Mutating a helical minibinder against ketosteroid isomerase

The target is a ketosteroid isomerase from Caulobacter. The site is a mostly helical surface, with a hydrophobic patch bordered by charged side chains.

Target sequence: MSAAEPVRLATLAAAQRYVDAWVAGDFPAMMAAYSDDFVLHWFGQNPFARTYEGREAAIGALMEFTRRTGRRLLAVVDVMAGAERATVIVREQITVGEETREIERTLVYRVANDQLAECWVYDQDQRFIDRALSA

Starting binder, 87 residues: MDREELRRRIEEILRDAEASPDLSAATIGRAARRVLIAMGEFDPSERDGEVVRALLWFLAEEGETSSRFSRESAKVFLRLALRALSR

Co-folded model of the target and the binder:
């Protein structure tokens, strides 16, 4: 067993470094946490529902989402890790028109070489997100 | 504005920020907003253009409004935009 625990802790550490940088607004540290070939998977029925290959495209999509919705981090609910995957649960504030909601997002990361290599975004309220990104 | 001119303008902002340690995130953000305005008059409709617009928008918004947004963060966004234009 002991061989698996160091791997899990390294995976957790990679995710925790990113989360700490996010909370601090430390973009140099956030960029350092992502691999150059980072891949983002976004789901739903909206123009953003596709795969973004490369760190620049992924961050661009996240910033455009922020521009459209005023997205703001409210809390990091949990950070969990297995051998090669980490899960980060956050609560964010989203506004579309005059409707403001707090939503939970679950971010599953694949970790490789102590960096975040891939992410799958799961939204609690996909219908609201689809509306927000389609407006 | 075409892709080459956009790249040159972003490079100039980054160059100025690297040469002048006193150049604040707010000043860098205002420069980025001026590029955004110029892009609005010339929209290439490319995926790279969409990426660059989003990155510069965030830089401009955070640089001008957030006390937590550092000049080092501003430079990160300029470099990301240049990487997107180099692809």
């Amino acid at each position: 067993m002991s061989a698996a625990e160091p791997v899990r802790l390294a995976t957790l550490a990679a995710a925790q470094r990113y989360v700490d940088a996010w909370v601090a607004g430390d973009f140099p540290a956030m960029m350092a946490a992502y691999s150059d070939d980072f891949v983002l998977h976004w789901f739903g029925q909206n123009p953003f529902a596709r795969t973004y290959e490369g760190r620049e495209a992924a961050i661009g999509a996240l910033m455009e989402f922020t521009r459209r919705t005023g997205r703001r981090l409210l809390a990091v609910v949990d950070v969990m890790a297995g051998a090669e995957r980490a899960t980060v649960i956050v609560r964010e504030q989203i506004t579309v028109g005059e409707e403001t909601r707090e939503i939970e997002r679950t971010l599953v990361y694949r970790v490789a070489n102590d960096q975040l290599a891939e992410c799958w975004v799961y939204d609690q309220d996909q219908r609201f997100i689809d509306r927000a990104l389609s407006a | 504005m075409d892709r080459e001119e956009l790249r040159r303008r972003i490079e100039e902002i980054l160059r100025d920020a690297e040469a002048s340690p006193d150049l604040s995130a707010a000043t860098i953000g205002r420069a980025a907003r001026r590029v955004l305005i110029a892009m609005g008059e010339f929209d290439p409709s490319e995926r790279d253009g969409e990426v660059v617009r989003a990155l510069l928008w965030f830089l401009a918004e955070e640089g001008e409004t957030s006390s937590r947004f550092s000049r080092e963060s501003a430079k990160v966004f300029l470099r990301l935009a240049l990487r997107a234009l180099s692809r």

Every structure and every effect on binding described here is computed, not measured.

On the target, Phe27, Pro28, Met31, Ile59 and Met63 form the patch, Gly60 lies beside it, and Arg50, Arg55, Glu56, Glu64 and Arg67 line the rim. The binder meets this surface mainly with helices 3 and 4. Each round mutates the reference, meaning the best design so far, and is judged against it.

Round 1 tries A54N, which is predicted to be very harmful. In the starting binder, Ala54 on helix 3 rests against the target's Gly60 and Glu64. A methyl group suits the close approach that glycine allows, so asparagine may be hard to fit in this setting, but the variant has no reliable pose in which to check.

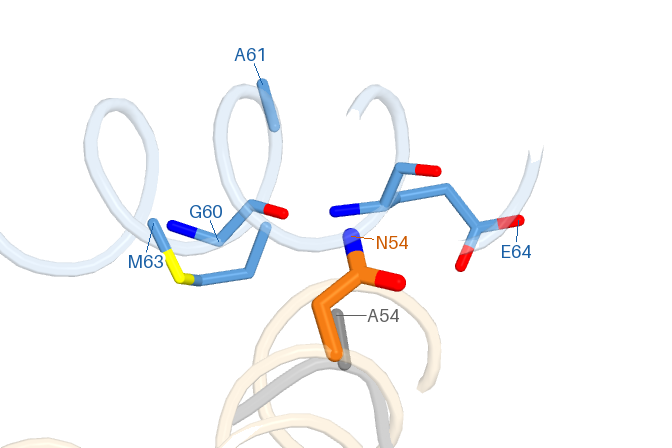
A54N overlaid on the earlier pose, with the old side chain gray, the new one orange, and target residues Gly60, Ala61, Met63 and Glu64 blue. The close-ups each come from a single predicted structure, whose polar contacts are dashed; only those that persist from model to model count as bonds in the text.

In round 2, S73T is expected to reduce affinity sharply. The binder's Ser73, on helix 4, lies against the target's Phe27, and with threonine there the binder cannot be placed with confidence. Perhaps the added methyl crowds the ring, or the branched side chain sits poorly in the helix.

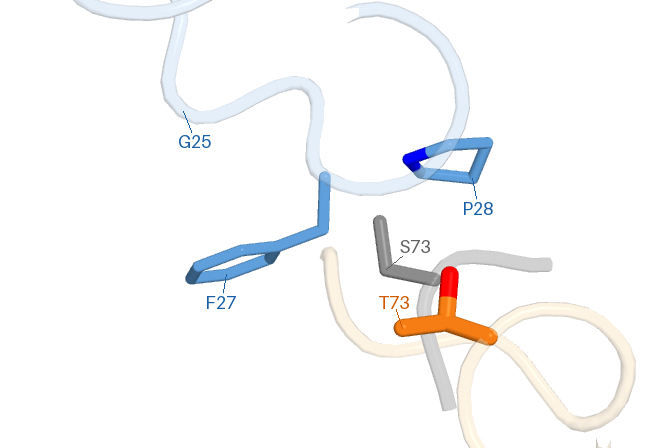
S73T beside target residues Gly25, Phe27 and Pro28.

Round 3 combines V51L+L56K+W57R, and a large loss of affinity is predicted. In the reference, Val51 touches the target's Glu56 and Ala57, Trp57 covers its Thr66 and Arg67, and Leu56 makes no lasting contact. The variant has no dependable binding mode. Placing an arginine next to the target's Arg67 could cause repulsion, though any of these helix 3 mutations may share the blame.

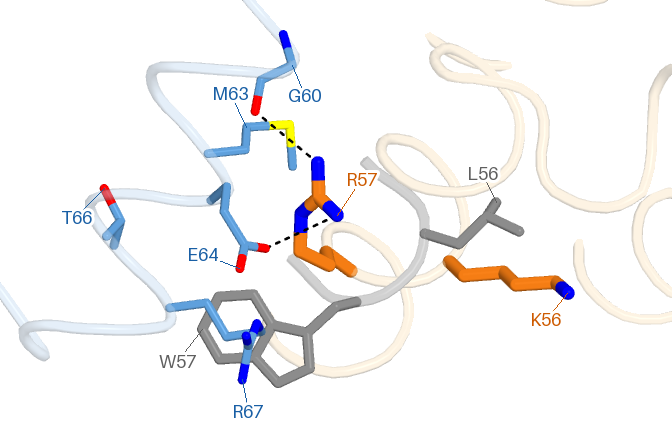
W57R and L56K, with target residues Gly60, Met63, Glu64, Thr66 and Arg67.

R47V+L80F+R83K, in round 4, is predicted to be strongly harmful. Val47 removes a positive charge from beside the target's Arg50. Phe80 keeps the leucine's contacts with target Met31, Glu56 and Ile59 and adds Arg55, while Lys83 keeps the salt bridge to target Glu56 and adds one to Asp36. These apparent gains do not explain the result. The binder's Leu55 does lose the target's Ile59, so the larger ring may disturb nearby packing.

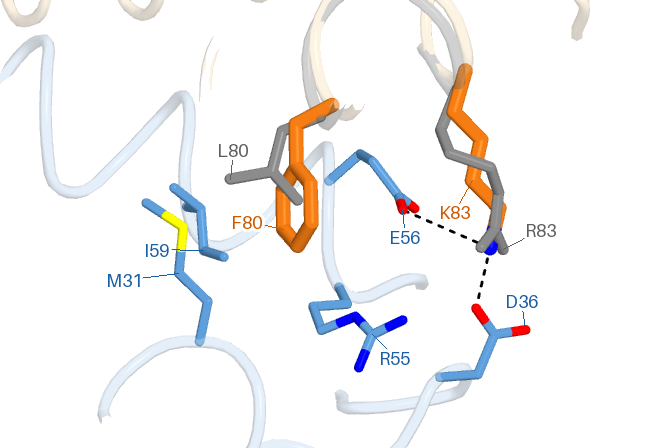
L80F and R83K among target residues Met31, Asp36, Arg55, Glu56 and Ile59.

Round 5 makes V51T, which is expected to enhance affinity. Where valine presses on the target's Glu56 and Ala57, threonine only grazes them and Gly60. It has nearly the same shape but swaps a methyl for a hydroxyl, which may better suit this polar edge. The variant becomes the reference.

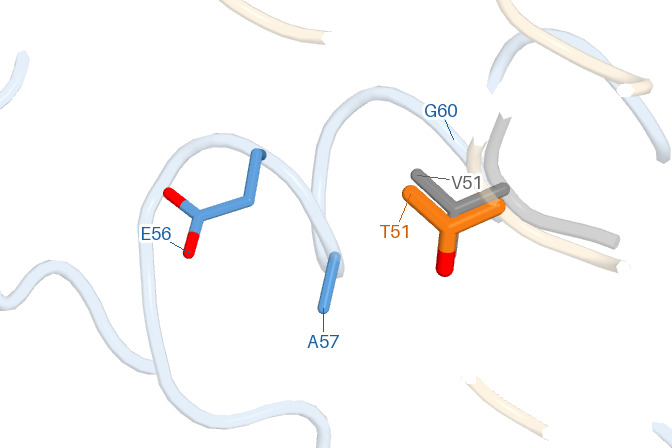
V51T near target residues Glu56, Ala57 and Gly60.

In round 6, S73I+L80Y is predicted to do great harm. The binder's Ser73 faces the target's Phe27, and Leu80 nestles among its Met31, Glu56 and Ile59. Both mutations add bulk to the heart of the interface, and no convincing pose emerges. Crowding would fit rounds 2 and 4 as well.

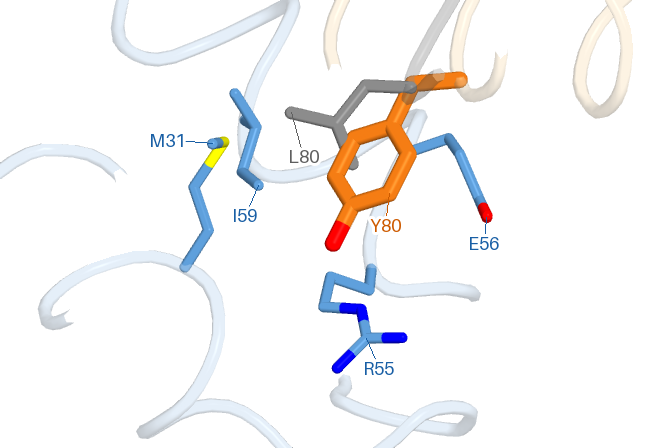
L80Y with target residues Met31, Arg55, Glu56 and Ile59.

Round 7 brings D22G+S66N, a pair predicted to be helpful. Both positions lie in binder loops, with no stable target contact before or after. The binder's Arg68 actually loses its hydrogen bonds to the backbone of target Val23 and Ala24, so the contacts offer no explanation. Both mutations are carried forward.

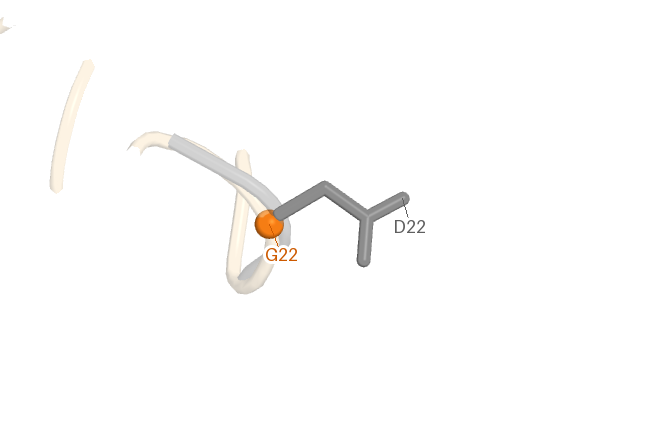
D22G, with no target residue close enough to be drawn.

A54N+W57L+A84V, in round 8, is expected to leave affinity about the same. Asn54 keeps alanine's contacts with the target's Gly60 and Glu64, and Val84 likewise stays on its Glu56. Leu57 retains target Arg67 but gives up Thr66. Meanwhile the binder's Thr51, Phe58 and Glu61 gain contacts with target Ala57, Thr66 and Arg67, respectively, which may compensate. The reference is unchanged.

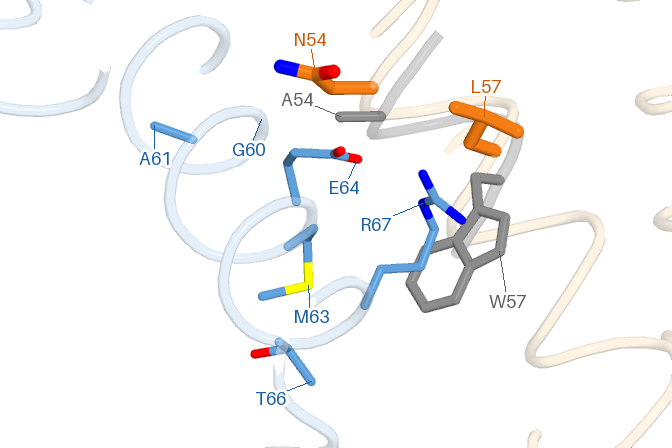
A54N and W57L opposite target residues Gly60, Glu64, Thr66 and Arg67.

Round 9 tests F69W+E72R+R83G, which is expected to reduce affinity greatly. Trp69, in a binder loop, stays on the target's Phe27, although Ser73 loses that ring. Arg72 meets target Pro28 more fully than glutamate does and forms a salt bridge with Asp26. Gly83, however, gives up arginine's salt bridge to target Asp36 in the reference and most of its contact with Glu56. That loss, along with glycine's tendency to loosen helices, may outweigh the gains.

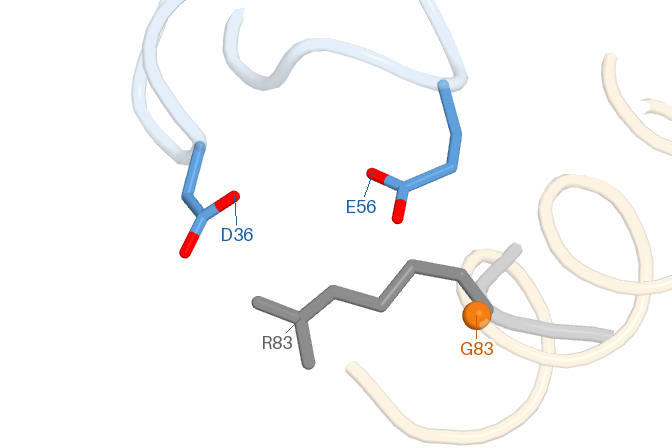
R83G with target residues Asp36 and Glu56.

For E72M+F77V+A84G, in round 10, the predicted effect is very harmful. Met72 improves contact with the target's Pro28, but Val77 reaches only its Phe27, whereas phenylalanine also reaches Met63. Gly84 scarcely meets target Glu56, and the binder's Ala54 and Phe69 lose Glu64 and Phe27, respectively. Poorer coverage of the hydrophobic patch is a plausible cause, though no mutation is isolated.

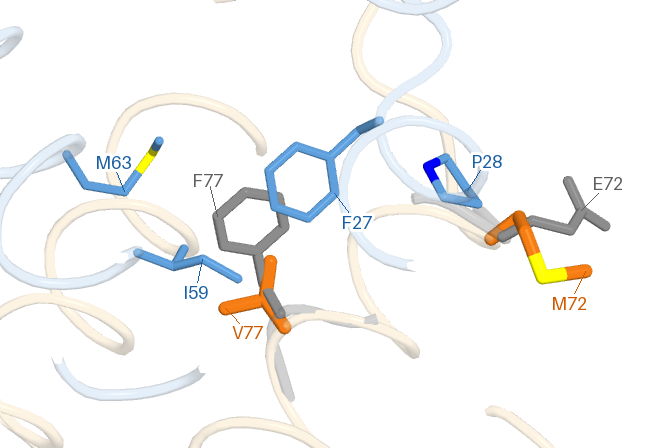
F77V and E72M with target residues Phe27, Pro28, Ile59 and Met63.

In round 11, L6V+S45G is predicted to be harmless, with no real gain. Neither position, one in binder helix 1 and one in a loop, engages the target consistently before or after. The mutations are not kept.

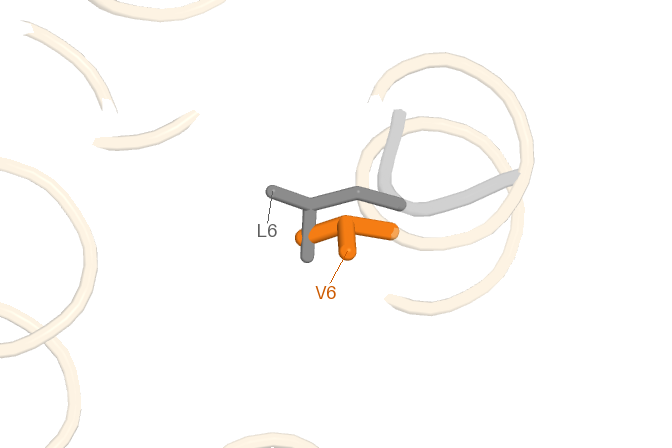
L6V, with no target residue near enough to show.

Round 12 applies A54N alone to the current reference, and it is expected to reduce affinity severely. Asn54 still touches the target's Gly60 and Glu64 and even adds a hydrogen bond to the Gly60 backbone. The contacts do not account for the loss, although burying an amide can cost more than a hydrogen bond repays.

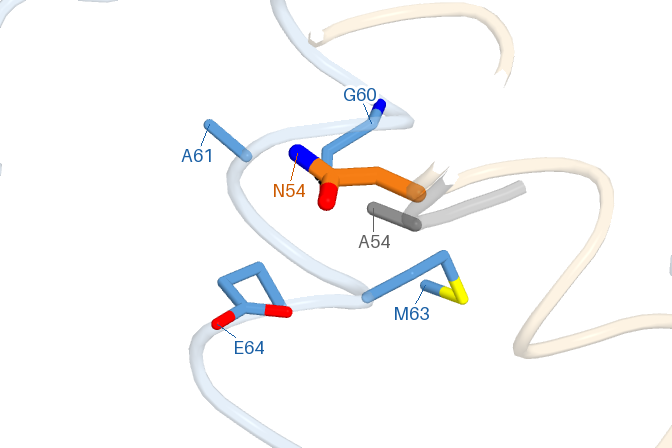
A54N beside target residues Gly60, Ala61, Met63 and Glu64.

Round 13 tries A54N+W57L+V76A, which is expected to enhance affinity. Asn54 stays on the target's Gly60 and Glu64, Leu57 keeps Arg67 while losing Thr66, and Ala76 on helix 4 preserves valine's contacts with Pro28 and Met31. The binder's Thr51 settles onto target Ala57, and its Glu61 now lies against target Arg67 and forms a salt bridge with it. All three mutations enter the reference.

Asn54 is thus tolerated in both variants that carry Leu57, suggesting that removing the tryptophan lets helix 3 seat differently. Each has a third mutation, however, and this round differs from round 8 at both 76 and 84, so the credit belongs to the combination.

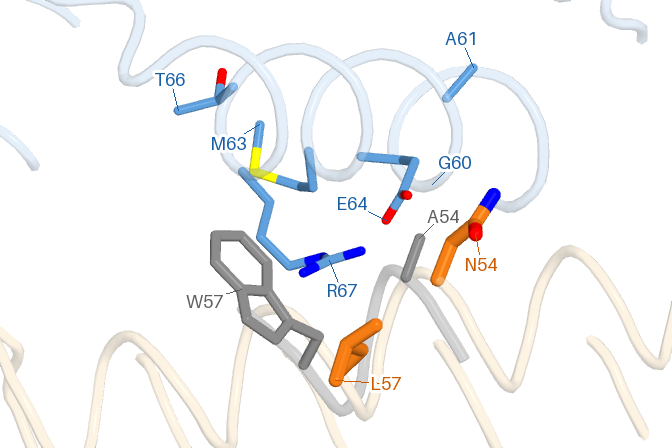
A54N and W57L with target residues Gly60, Glu64, Thr66 and Arg67.

T51V+L55N+E61D, in round 14, is predicted to be highly harmful. In the reference, Thr51 meets the target's Glu56 and Ala57, Leu55 covers Ile59 and Gly60, and Glu61 pairs with Arg67. The variant has no trustworthy pose. It undoes round 5, puts an amide on a nonpolar surface and shortens the acidic side chain, any of which could matter.

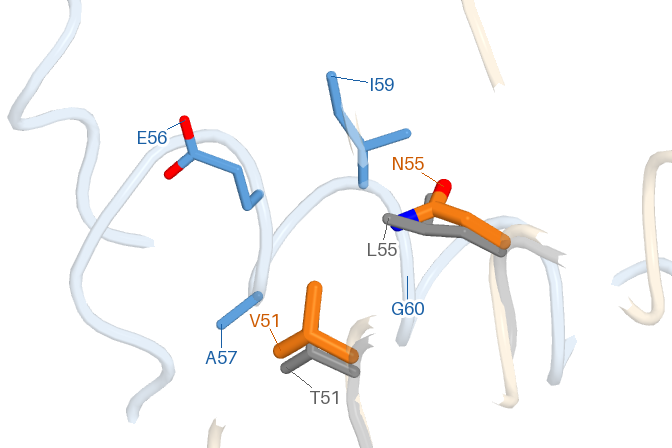
L55N and T51V overlaid on the earlier pose, with target residues Glu56, Ala57, Ile59 and Gly60.

Round 15 makes T51L+E72Y, and affinity is expected to fall steeply. The binder's Thr51 sits against target Glu56 and Ala57, while Glu72 only brushes Pro28. As in round 3, a variant with Leu51 cannot be placed reliably. Leucine may be too large here, but it is never tested alone.

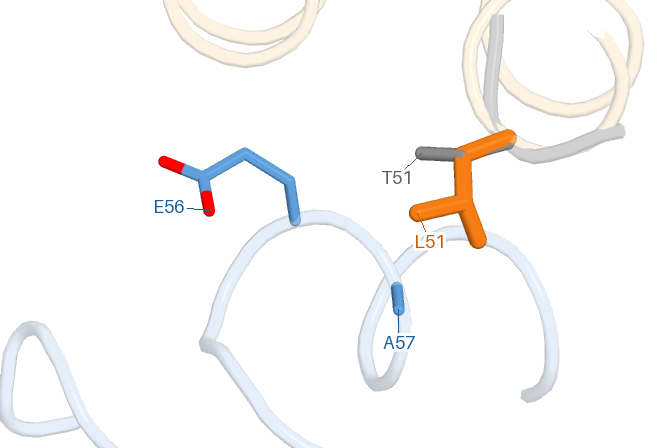
T51L overlaid on the earlier pose, with target residues Glu56 and Ala57.

In round 16, N54S is predicted to be neutral. Serine keeps the contact with the target's Gly60 and loses Glu64, which suggests that the amide itself contributes little. The reference keeps Asn54.

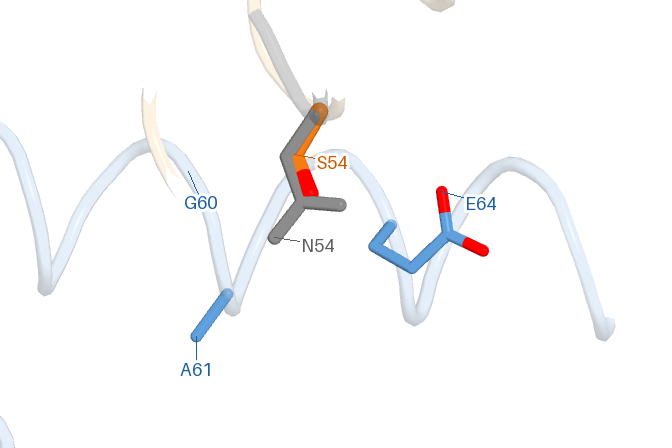
N54S with target residues Gly60, Ala61 and Glu64.

The best design overall is that of round 13, carrying D22G+V51T+A54N+W57L+S66N+V76A. Its interface is modelled with confidence, and its predicted binding is far better than that of the starting binder.

Final sequence: MDREELRRRIEEILRDAEASPGLSAATIGRAARRVLIAMGEFDPSERDGETVRNLLLFLAEEGETNSRFSRESAKAFLRLALRALSR

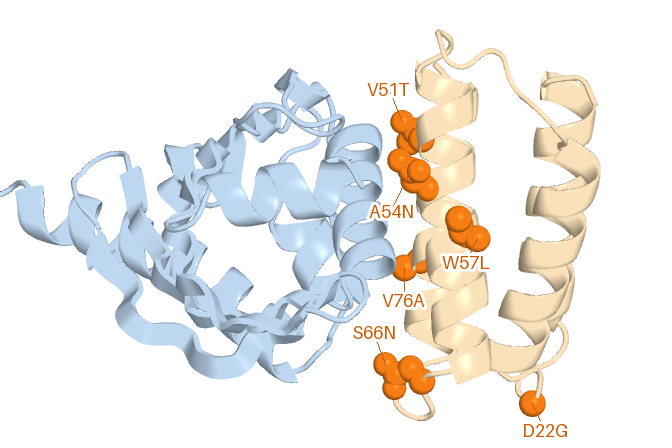
The final complex, with the target pale blue, the binder pale orange and the side chains that differ from the start as orange spheres.

The predictions favor a binder that covers the target's hydrophobic patch with well-fitted nonpolar side chains: Phe58 and Phe77 over Phe27 and Met63, Phe69 on Phe27, and Leu55 and Leu80 on Ile59. Where the helices come close, they favor compact residues: Ser73 against target Phe27, Ala76 against Pro28 and Met31, and the polar Thr51 against Glu56 and Ala57. Binder position 54, over target Gly60, takes alanine alongside Trp57, and asparagine or serine in the final setting with Leu57. At the rim, the favored design offers complementary charges, pairing its Glu50, Glu61 and Arg83 with the target's Arg50, Arg67 and Glu56, respectively.

The clearest things to avoid in the binder are threonine at 73 and Asn54 introduced on its own. With less certainty, because the mutations come in groups, the predictions also disfavor isoleucine at 73, aromatic rings at 80, leucine at 51, arginine at 57, a polar residue at 55, shorter side chains at 61 and 77, and glycine at 83 or 84.